The target was the KH-like domain of Der, a GTPase involved in bacterial ribosome assembly, from Francisella tularensis subsp. holarctica. The site was a largely helical surface on which leucine and aromatic side chains lay among acidic residues and arginines, with neighboring loops completing it.

Target sequence: KKITTADATRLMQLAVEAHSPPMVGKFRIKLKYAHVGGHNPPVIVIHGNQVSRLPNSYKRYLENFFREALDFRGTPIVFEFKQSE

The binder was an antibody Fv, which began as: VH: EVQLVESGGGLVQPGGSLRLSCAASGFTISDYFMNWVRQAPGKGLEWVGQIKLKLLDGTTHYAESVKGRFTISRDDSKNSLYLQMNSLKTEDTAVYYCARHEPGTPYGMDYWGQGTTVTVSS VL: DIVMTQTPLSLSVTPGQPASISCKSSQSLLDSDGYALLNWVLQKPGQSPQRLIYEASNRFSGVPDRFSGSGSGTDFTLKISRVEAEDVGVYYCMQDRGLYTFGQGTKLEIK

Predicted starting complex, target first:
Amino acid sequence: KKITTADATRLMQLAVEAHSPPMVGKFRIKLKYAHVGGHNPPVIVIHGNQVSRLPNSYKRYLENFFREALDFRGTPIVFEFKQSE
Amino acid sequence: EVQLVESGGGLVQPGGSLRLSCAASGFTISDYFMNWVRQAPGKGLEWVGQIKLKLLDGTTHYAESVKGRFTISRDDSKNSLYLQMNSLKTEDTAVYYCARHEPGTPYGMDYWGQGTTVTVSS
Amino acid sequence: DIVMTQTPLSLSVTPGQPASISCKSSQSLLDSDGYALLNWVLQKPGQSPQRLIYEASNRFSGVPDRFSGSGSGTDFTLKISRVEAEDVGVYYCMQDRGLYTFGQGTKLEIK
Repeated sequence: KKITTADATRLMQLAVEAHSPPMVGKFRIKLKYAHVGGHNPPVIVIHGNQVSRLPNSYKRYLENFFREALDFRGTPIVFEFKQSE
Repeated sequence: EVQLVESGGGLVQPGGSLRLSCAASGFTISDYFMNWVRQAPGKGLEWVGQIKLKLLDGTTHYAESVKGRFTISRDDSKNSLYLQMNSLKTEDTAVYYCARHEPGTPYGMDYWGQGTTVTVSS
Repeated sequence: DIVMTQTPLSLSVTPGQPASISCKSSQSLLDSDGYALLNWVLQKPGQSPQRLIYEASNRFSGVPDRFSGSGSGTDFTLKISRVEAEDVGVYYCMQDRGLYTFGQGTKLEIK
């Protein structure tokens, strides 16, 4: 039950298409791609612009989207959000 | 406007088969988790099963009471959800609802159809 | 499987008076972030179920503020501060922690 970088990015894109990150003030937050960053527990790394400004509610939405899509009941997934340049 | 319309209910004998349909409009069905929920006459709601997103091949889950007898599928070209019911029993008599879940949200089942009635009787 | 138990199963209320419905789960409904994955659903006579409350206490848009939910972990309560005639129906709690299970339902009637 392994997820590829392409799959992680496609899941992220689908989540963003359903609910875009909110504007924070005048800042546009843009999520660019996602990949697997580790195992036991799985680590999903999400790269984008202005990601430090993501509200906790949006991070929670993304995390739950991945958990439900990947059927990870009882198995934690660790998420990391990294600034792209 | 989001709408869900079930059809295909009817009278069937025990051991028979029936296929229910749920036509979706106002959203793309393959982008959501879709559920079947049933309600026996005078009884409460019982979750029947779920089909997940088309992405990663749309996994299905079923309640133990129907596992092995019922199959959920969808046809993206018709924006429709299906429930194939085989080896029907009298206890499968119910109104069957389709219901949508938006993945990632805590909203549970946010939209429900009007239901279609299945009667399993000899 | 997570079992949901509602009390009472039937409730008869004078209009304008409060109503309270209890829901207990066999396991904690808290997710890994501490949020309770408990929904309330109303089925009015002759109608399909409709959404009321998510995450134990948040009302969906269009739900009157006389409806309030509370609780965490395994014990939850739905309250109606002043019952109106349109509130008649069957109220279900539903867990969203591990797929879905509904409580037995509580039928609310006007006396």

All structures and outcomes here were computed, with each verdict resting on a predicted interface and none on a measurement. Binder residues are marked HC for the heavy chain or LC for the light chain and are numbered sequentially along each; unmarked residues belong to the target. Each mutant was made from the best design so far, the incumbent, and compared with it.

The first mutant changed HC Glu102 to Thr and HC Gly104 to Leu, both in CDR-H3, and ranked far worse than the starting design. HC Glu102 had lain against His19 and hydrogen-bonded to it, while the backbone of HC Gly104 had formed a hydrogen bond to Glu68. The mutant could not be placed reliably on the target, so its contacts were unknown. Threonine may have been too short to reach the histidine, or leucine too bulky for a close backbone approach.

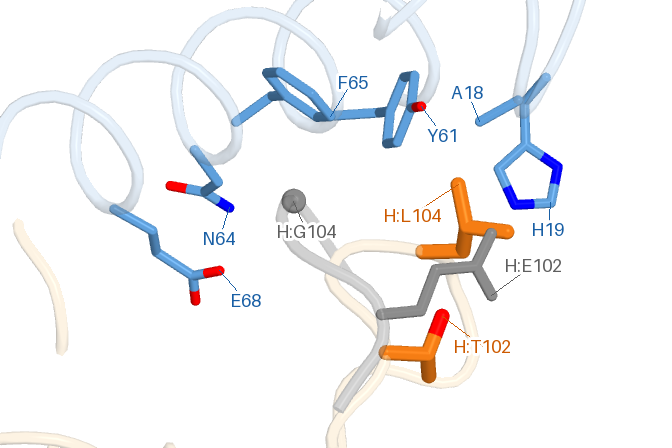
HC Gly104 to Leu and HC Glu102 to Thr, overlaid on the incumbent's pose near His19, Phe65 and Glu68, with old side chains gray, new ones orange and target residues blue. The close-ups each come from a single predicted structure, whose polar contacts are dashed; the discussion ignores those that don't recur across predictions.

Combining HC Gly104 to Thr with LC Tyr35 to Gln and LC Leu37 to Gln gave a much poorer predicted binder. In the incumbent's CDR-L1, LC Tyr35 had rested against Arg60 and LC Leu37 had only grazed it. No dependable model of the complex emerged. The loss of an aromatic face beside the arginine and the arrival of a branched side chain near Glu68 were both plausible causes.

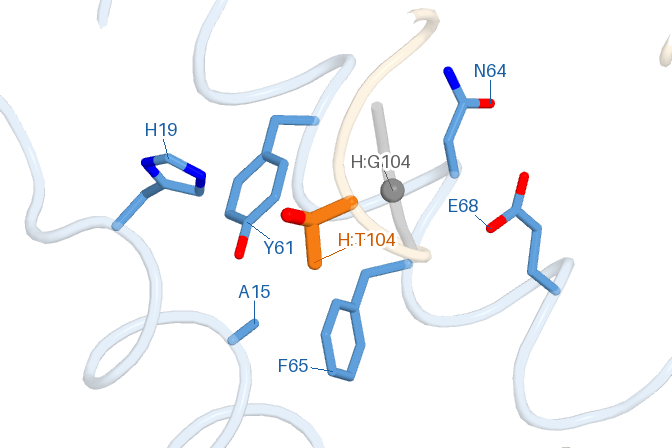
HC Gly104 to Thr, superimposed on the incumbent's pose beside Asn64, Phe65 and Glu68.

The calculation strongly disfavored HC Leu56 to His together with HC Gly104 to Tyr. HC Leu56, in CDR-H2, had touched Asp7, but the mutant's binding mode was too uncertain to show what histidine did there. Different replacements of HC Gly104 had now accompanied the same result, suggesting that its backbone bond to Glu68 left little room for a side chain.

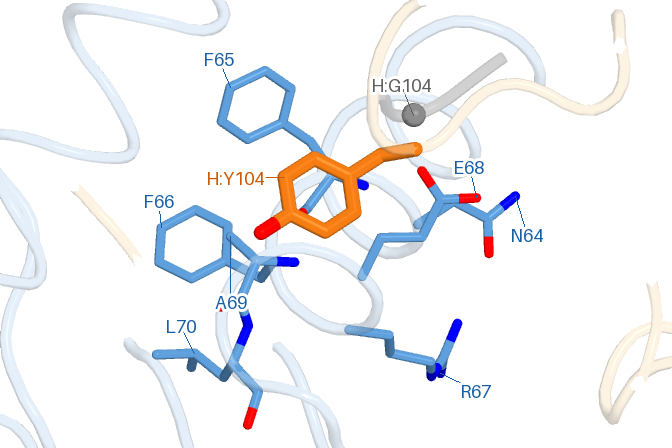
HC Gly104 to Tyr, laid onto the incumbent's pose against the target stretch from Asn64 to Leu70.

A mutant confined to CDR-H2, HC Lys52 to His with HC Leu56 to Arg, ranked worse. The lysine had formed a salt bridge with Asp71 and a hydrogen bond to the backbone of Glu68. Histidine, shorter and mostly neutral, would be unlikely to do both. Arginine might in principle have paired with Asp7, but there was no trustworthy pose to support that idea.

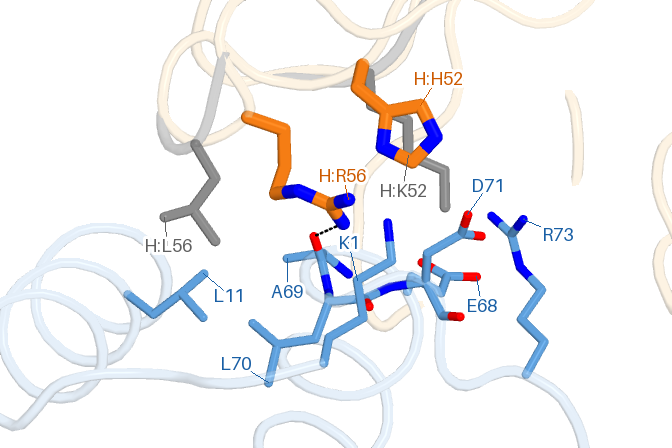
HC Lys52 to His and HC Leu56 to Arg, shown with Leu11, Glu68, Ala69 and Asp71.

Changing HC Pro103 to Asp and HC Thr105 to Met was predicted to weaken binding greatly. These CDR-H3 residues had packed against Phe65 and Tyr61, respectively. The mutant's position on the target was unresolved, although a carboxylate beside a phenyl ring would be expected to shed water at a cost, with no charged partner in return.

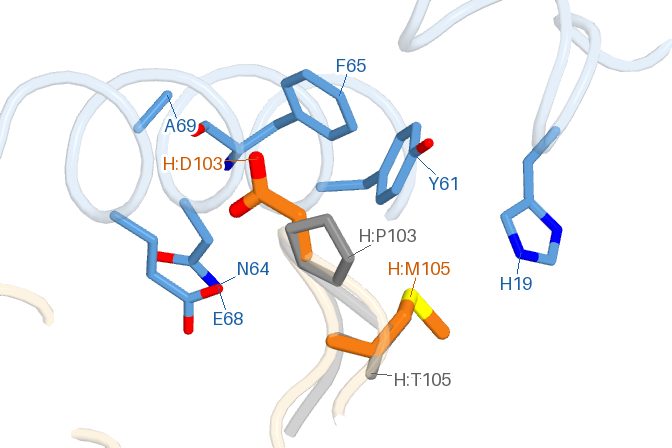
HC Pro103 to Asp and HC Thr105 to Met near Tyr61 and Phe65.

With HC His101 to Lys, HC Thr105 to Trp and LC Tyr35 to Gln, the modelled interface deteriorated. In CDR-H3, lysine replaced the histidine's hydrogen bond and packing at Glu68 with a salt bridge, and tryptophan reached His19 as well as Tyr61. Glutamine still lay against Arg60, but HC Glu102 lost its packing on His19. The new contacts looked reasonable individually, yet apparently did not repay what had been given up.

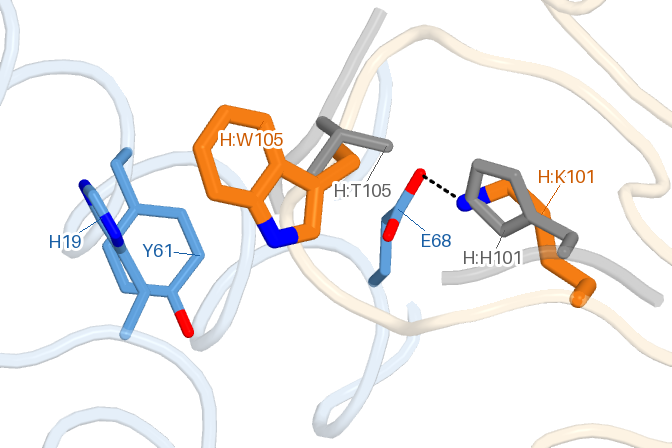
HC Thr105 to Trp and HC His101 to Lys, with His19, Tyr61 and Glu68.

The mutant carrying HC Pro103 to Ile and LC Leu99 to Pro ranked about level with the incumbent and was not retained. Isoleucine preserved the contact with Phe65 and also touched Glu68, whereas proline in CDR-L3 gave up the leucine's contact with Arg73. Nearby, HC Lys52 moved its hydrogen bond from the backbone of Glu68 to that of Ala69, HC Asp31 met Leu14, HC Leu55 met Asp7, and HC Leu53 left Phe65. Another nonpolar residue thus seemed acceptable at HC position 103.

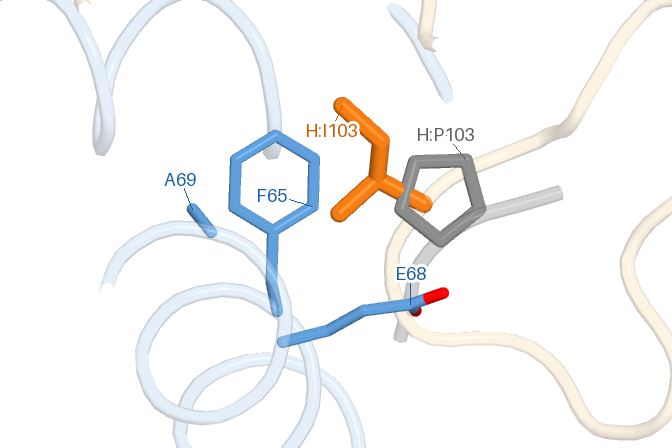
HC Pro103 to Ile beside Phe65, Glu68 and Ala69.

Combining HC Tyr32 to Val, HC Met109 to Leu and LC Leu99 to Pro gave a far better predicted binder, which became the incumbent. Neither HC position 32, in CDR-H1, nor HC position 109, in CDR-H3, contacted the target consistently before or after. Proline again gave up the packing on Arg73, and HC Glu102 lost its hold on His19, so the contacts did not explain the gain. An effect on loop conformation was possible, but no single substitution could be credited.

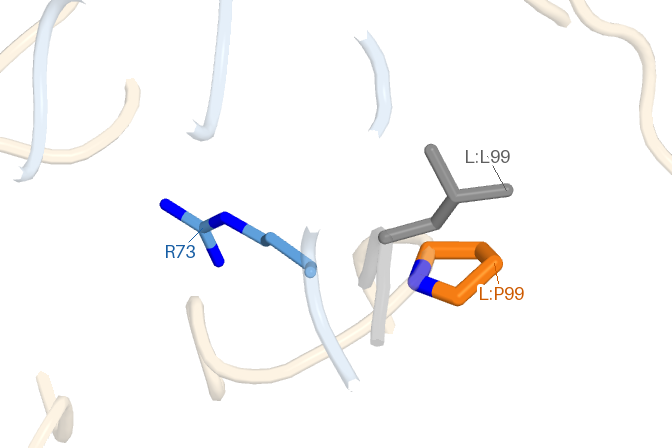
LC Leu99 to Pro, shown with Arg73.

On that background, HC Ser30 to Gly and HC Asp57 to Gly improved the modelled interface, and both were carried forward. Neither position, in CDR-H1 and CDR-H2 respectively, made a persistent target contact in either form. However, HC Asp31 and HC Leu53 now packed against Leu14, and HC Glu102 recovered its hydrogen bond to His19. Glycine permits backbone angles that other residues resist, and may have let these loops settle more closely.

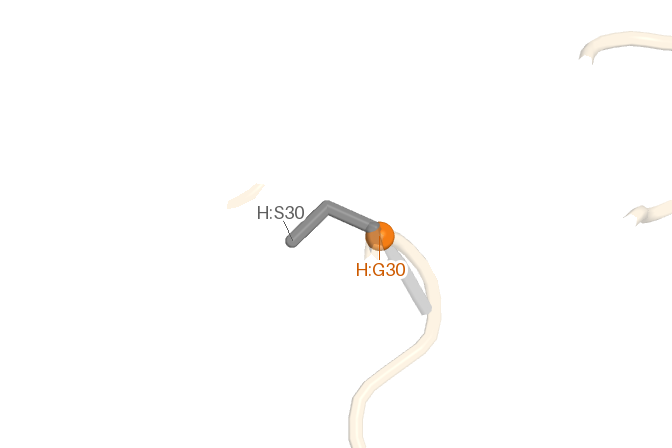
HC Ser30 to Gly, with no target residue near enough to be drawn.

The pairing of HC His101 to Phe with LC Tyr35 to Asn ranked far below the new incumbent. Phenylalanine touched Glu68 but could not reproduce the histidine's hydrogen bond, and the small asparagine scarcely reached Arg60, against which tyrosine had packed. A salt bridge between LC Asp96 and Arg73 also disappeared. The penalty could have arisen at any of these charged target residues.

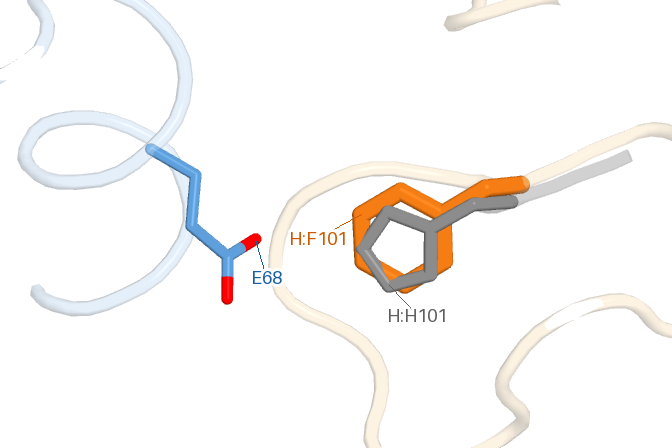
HC His101 to Phe next to Glu68.

A mutant with HC Gly57 to Asp, HC His101 to Lys and LC Arg97 to Tyr was heavily disfavored by the calculation. The restored aspartate made no lasting contact, and tyrosine in CDR-L3 merely brushed Arg73, as arginine had, along with Gly74. Lysine again formed a salt bridge with Glu68 in place of a hydrogen bond. LC Ser32 gained a hydrogen bond to Arg67, but LC Asp33 lost a salt bridge with Arg60, and LC Asp96 came close to the like-charged Glu68. The added ion pair may therefore have come at the expense of the surrounding charge network.

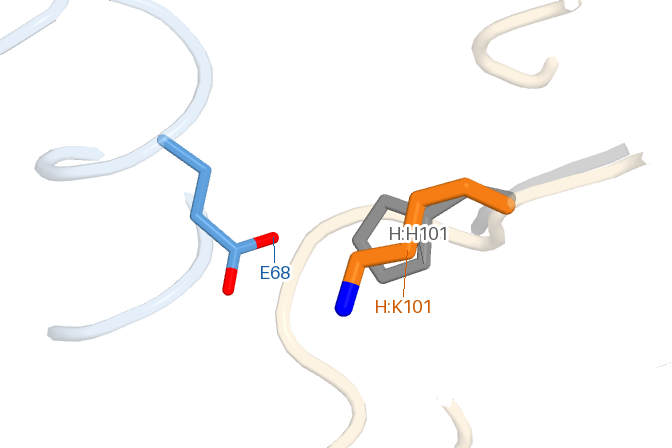
HC His101 to Lys next to Glu68.

Changing HC Pro103 to Lys and LC Ser32 to Asp produced a much poorer predicted binder. The proline had lain against Phe65, whereas the CDR-L1 serine had no stable contact, and the mutant found no convincing orientation. Taken with the earlier aspartate and isoleucine, this suggested that HC position 103 tolerated a hydrocarbon but neither sign of charge.

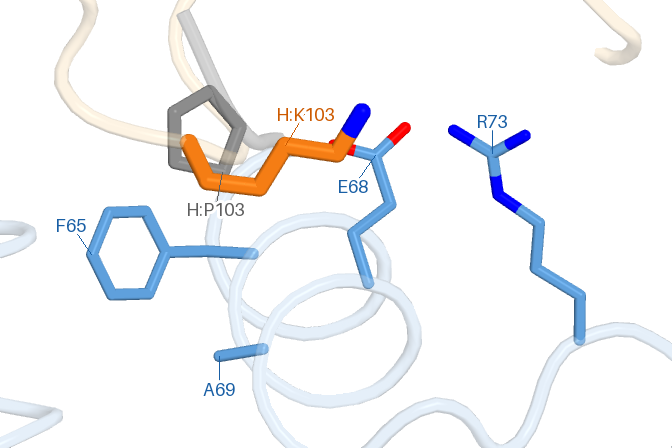
HC Pro103 to Lys, with Phe65, Glu68, Ala69 and Arg73.

With LC Asp33 to Lys and LC Asp96 to Gly, predicted binding was essentially unchanged, and the incumbent stood. LC Asp33, in CDR-L1, had paired with Arg60 while lying near the acidic Glu63. Lysine instead formed a salt bridge with Glu63 and packed along Arg60. Glycine in CDR-L3 lost both the salt bridge and the backbone hydrogen bond to Arg73. A gain may have offset a loss, or neither substitution may have mattered much.

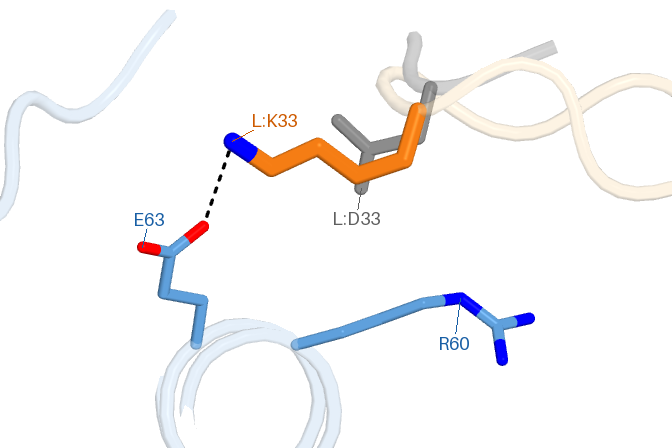
LC Asp33 to Lys, shown with Arg60 and Glu63.

HC Gly104 to Lys with LC Arg97 to Asp was predicted to weaken binding severely. No reliable complex was obtained. Because LC Arg97 had made only glancing contact with Arg73, suspicion fell more naturally on the glycine and its backbone bond to Glu68, although the charge reversal could have contributed.

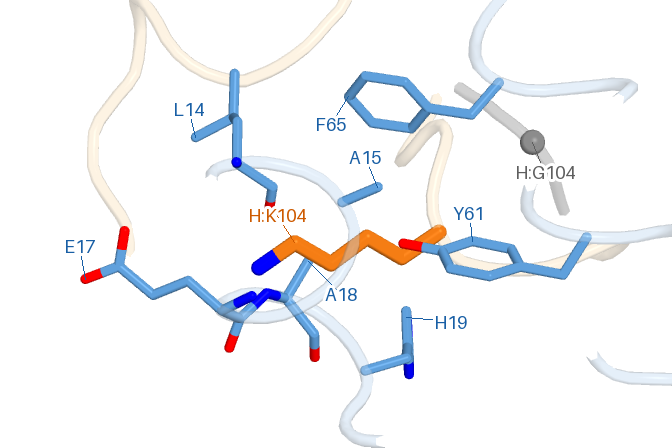
HC Gly104 to Lys, overlaid on the incumbent's pose near Leu14, His19, Tyr61 and Phe65.

The combination of HC Gly104 to Phe and LC Glu55 to His ranked far worse. LC Glu55, in CDR-L2, had formed a salt bridge with Arg60 that histidine could not be expected to keep. The mutant's placement was again uncertain, but a phenyl ring would probably have crowded the point where CDR-H3 approached Glu68.

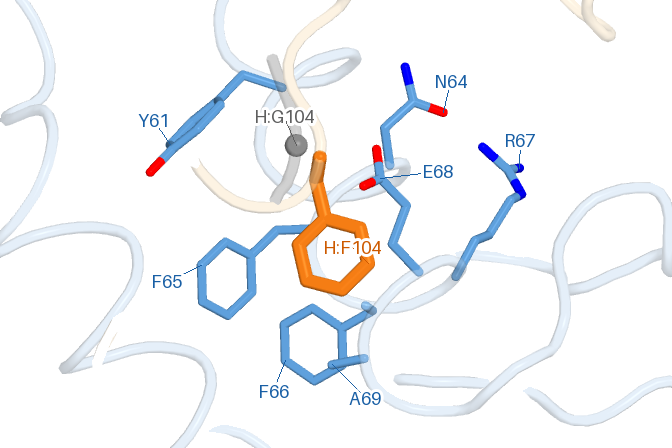
HC Gly104 to Phe, superimposed on the incumbent's pose beside Tyr61, Asn64, Phe65 and Glu68.

The best design overall carried HC Ser30 to Gly, HC Tyr32 to Val, HC Asp57 to Gly, HC Met109 to Leu and LC Leu99 to Pro, and was a far better predicted binder than the starting Fv.

Its sequence was: VH: EVQLVESGGGLVQPGGSLRLSCAASGFTIGDVFMNWVRQAPGKGLEWVGQIKLKLLGGTTHYAESVKGRFTISRDDSKNSLYLQMNSLKTEDTAVYYCARHEPGTPYGLDYWGQGTTVTVSS VL: DIVMTQTPLSLSVTPGQPASISCKSSQSLLDSDGYALLNWVLQKPGQSPQRLIYEASNRFSGVPDRFSGSGSGTDFTLKISRVEAEDVGVYYCMQDRGPYTFGQGTKLEIK

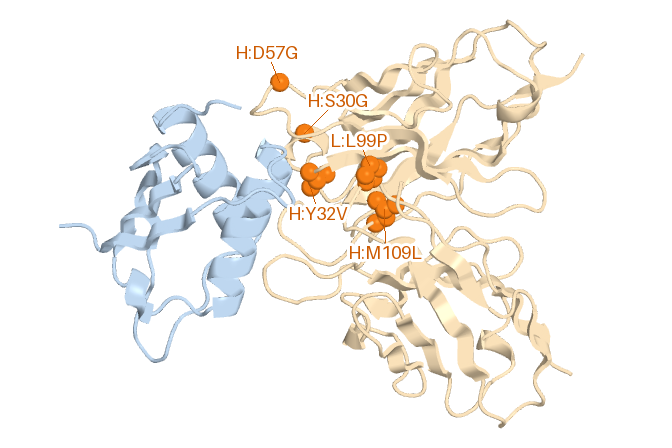
The whole final complex, with the target pale blue, the binder pale orange and the side chains that differ from the start as orange spheres.

The predictions favored a binder that held CDR-H3 close to the helix bearing Tyr61, Phe65 and Glu68. That meant a hydrogen-bonding histidine at HC position 101, a nonpolar residue at HC position 103 and glycine at HC position 104, with HC Thr105 on Tyr61 and HC Glu102 at His19. Around this center, HC Lys52 paired with Asp71, and the CDR-H2 leucines covered Leu11, Leu14, Phe65 and Ala69. Arg60 was met by the ring of LC Tyr35 and by acidic residues including LC Asp31 and LC Glu55, while LC Asp33 and LC Asp96 could be replaced together with little effect.

The changes to avoid, as inferred from mutants that always bore several substitutions, were a side chain at HC position 104, a charge at HC position 103, lysine or phenylalanine for HC His101, and an amide for LC Tyr35. The computed gains came from keeping the central contacts and altering loop positions whose new residues made no steady contact with the target.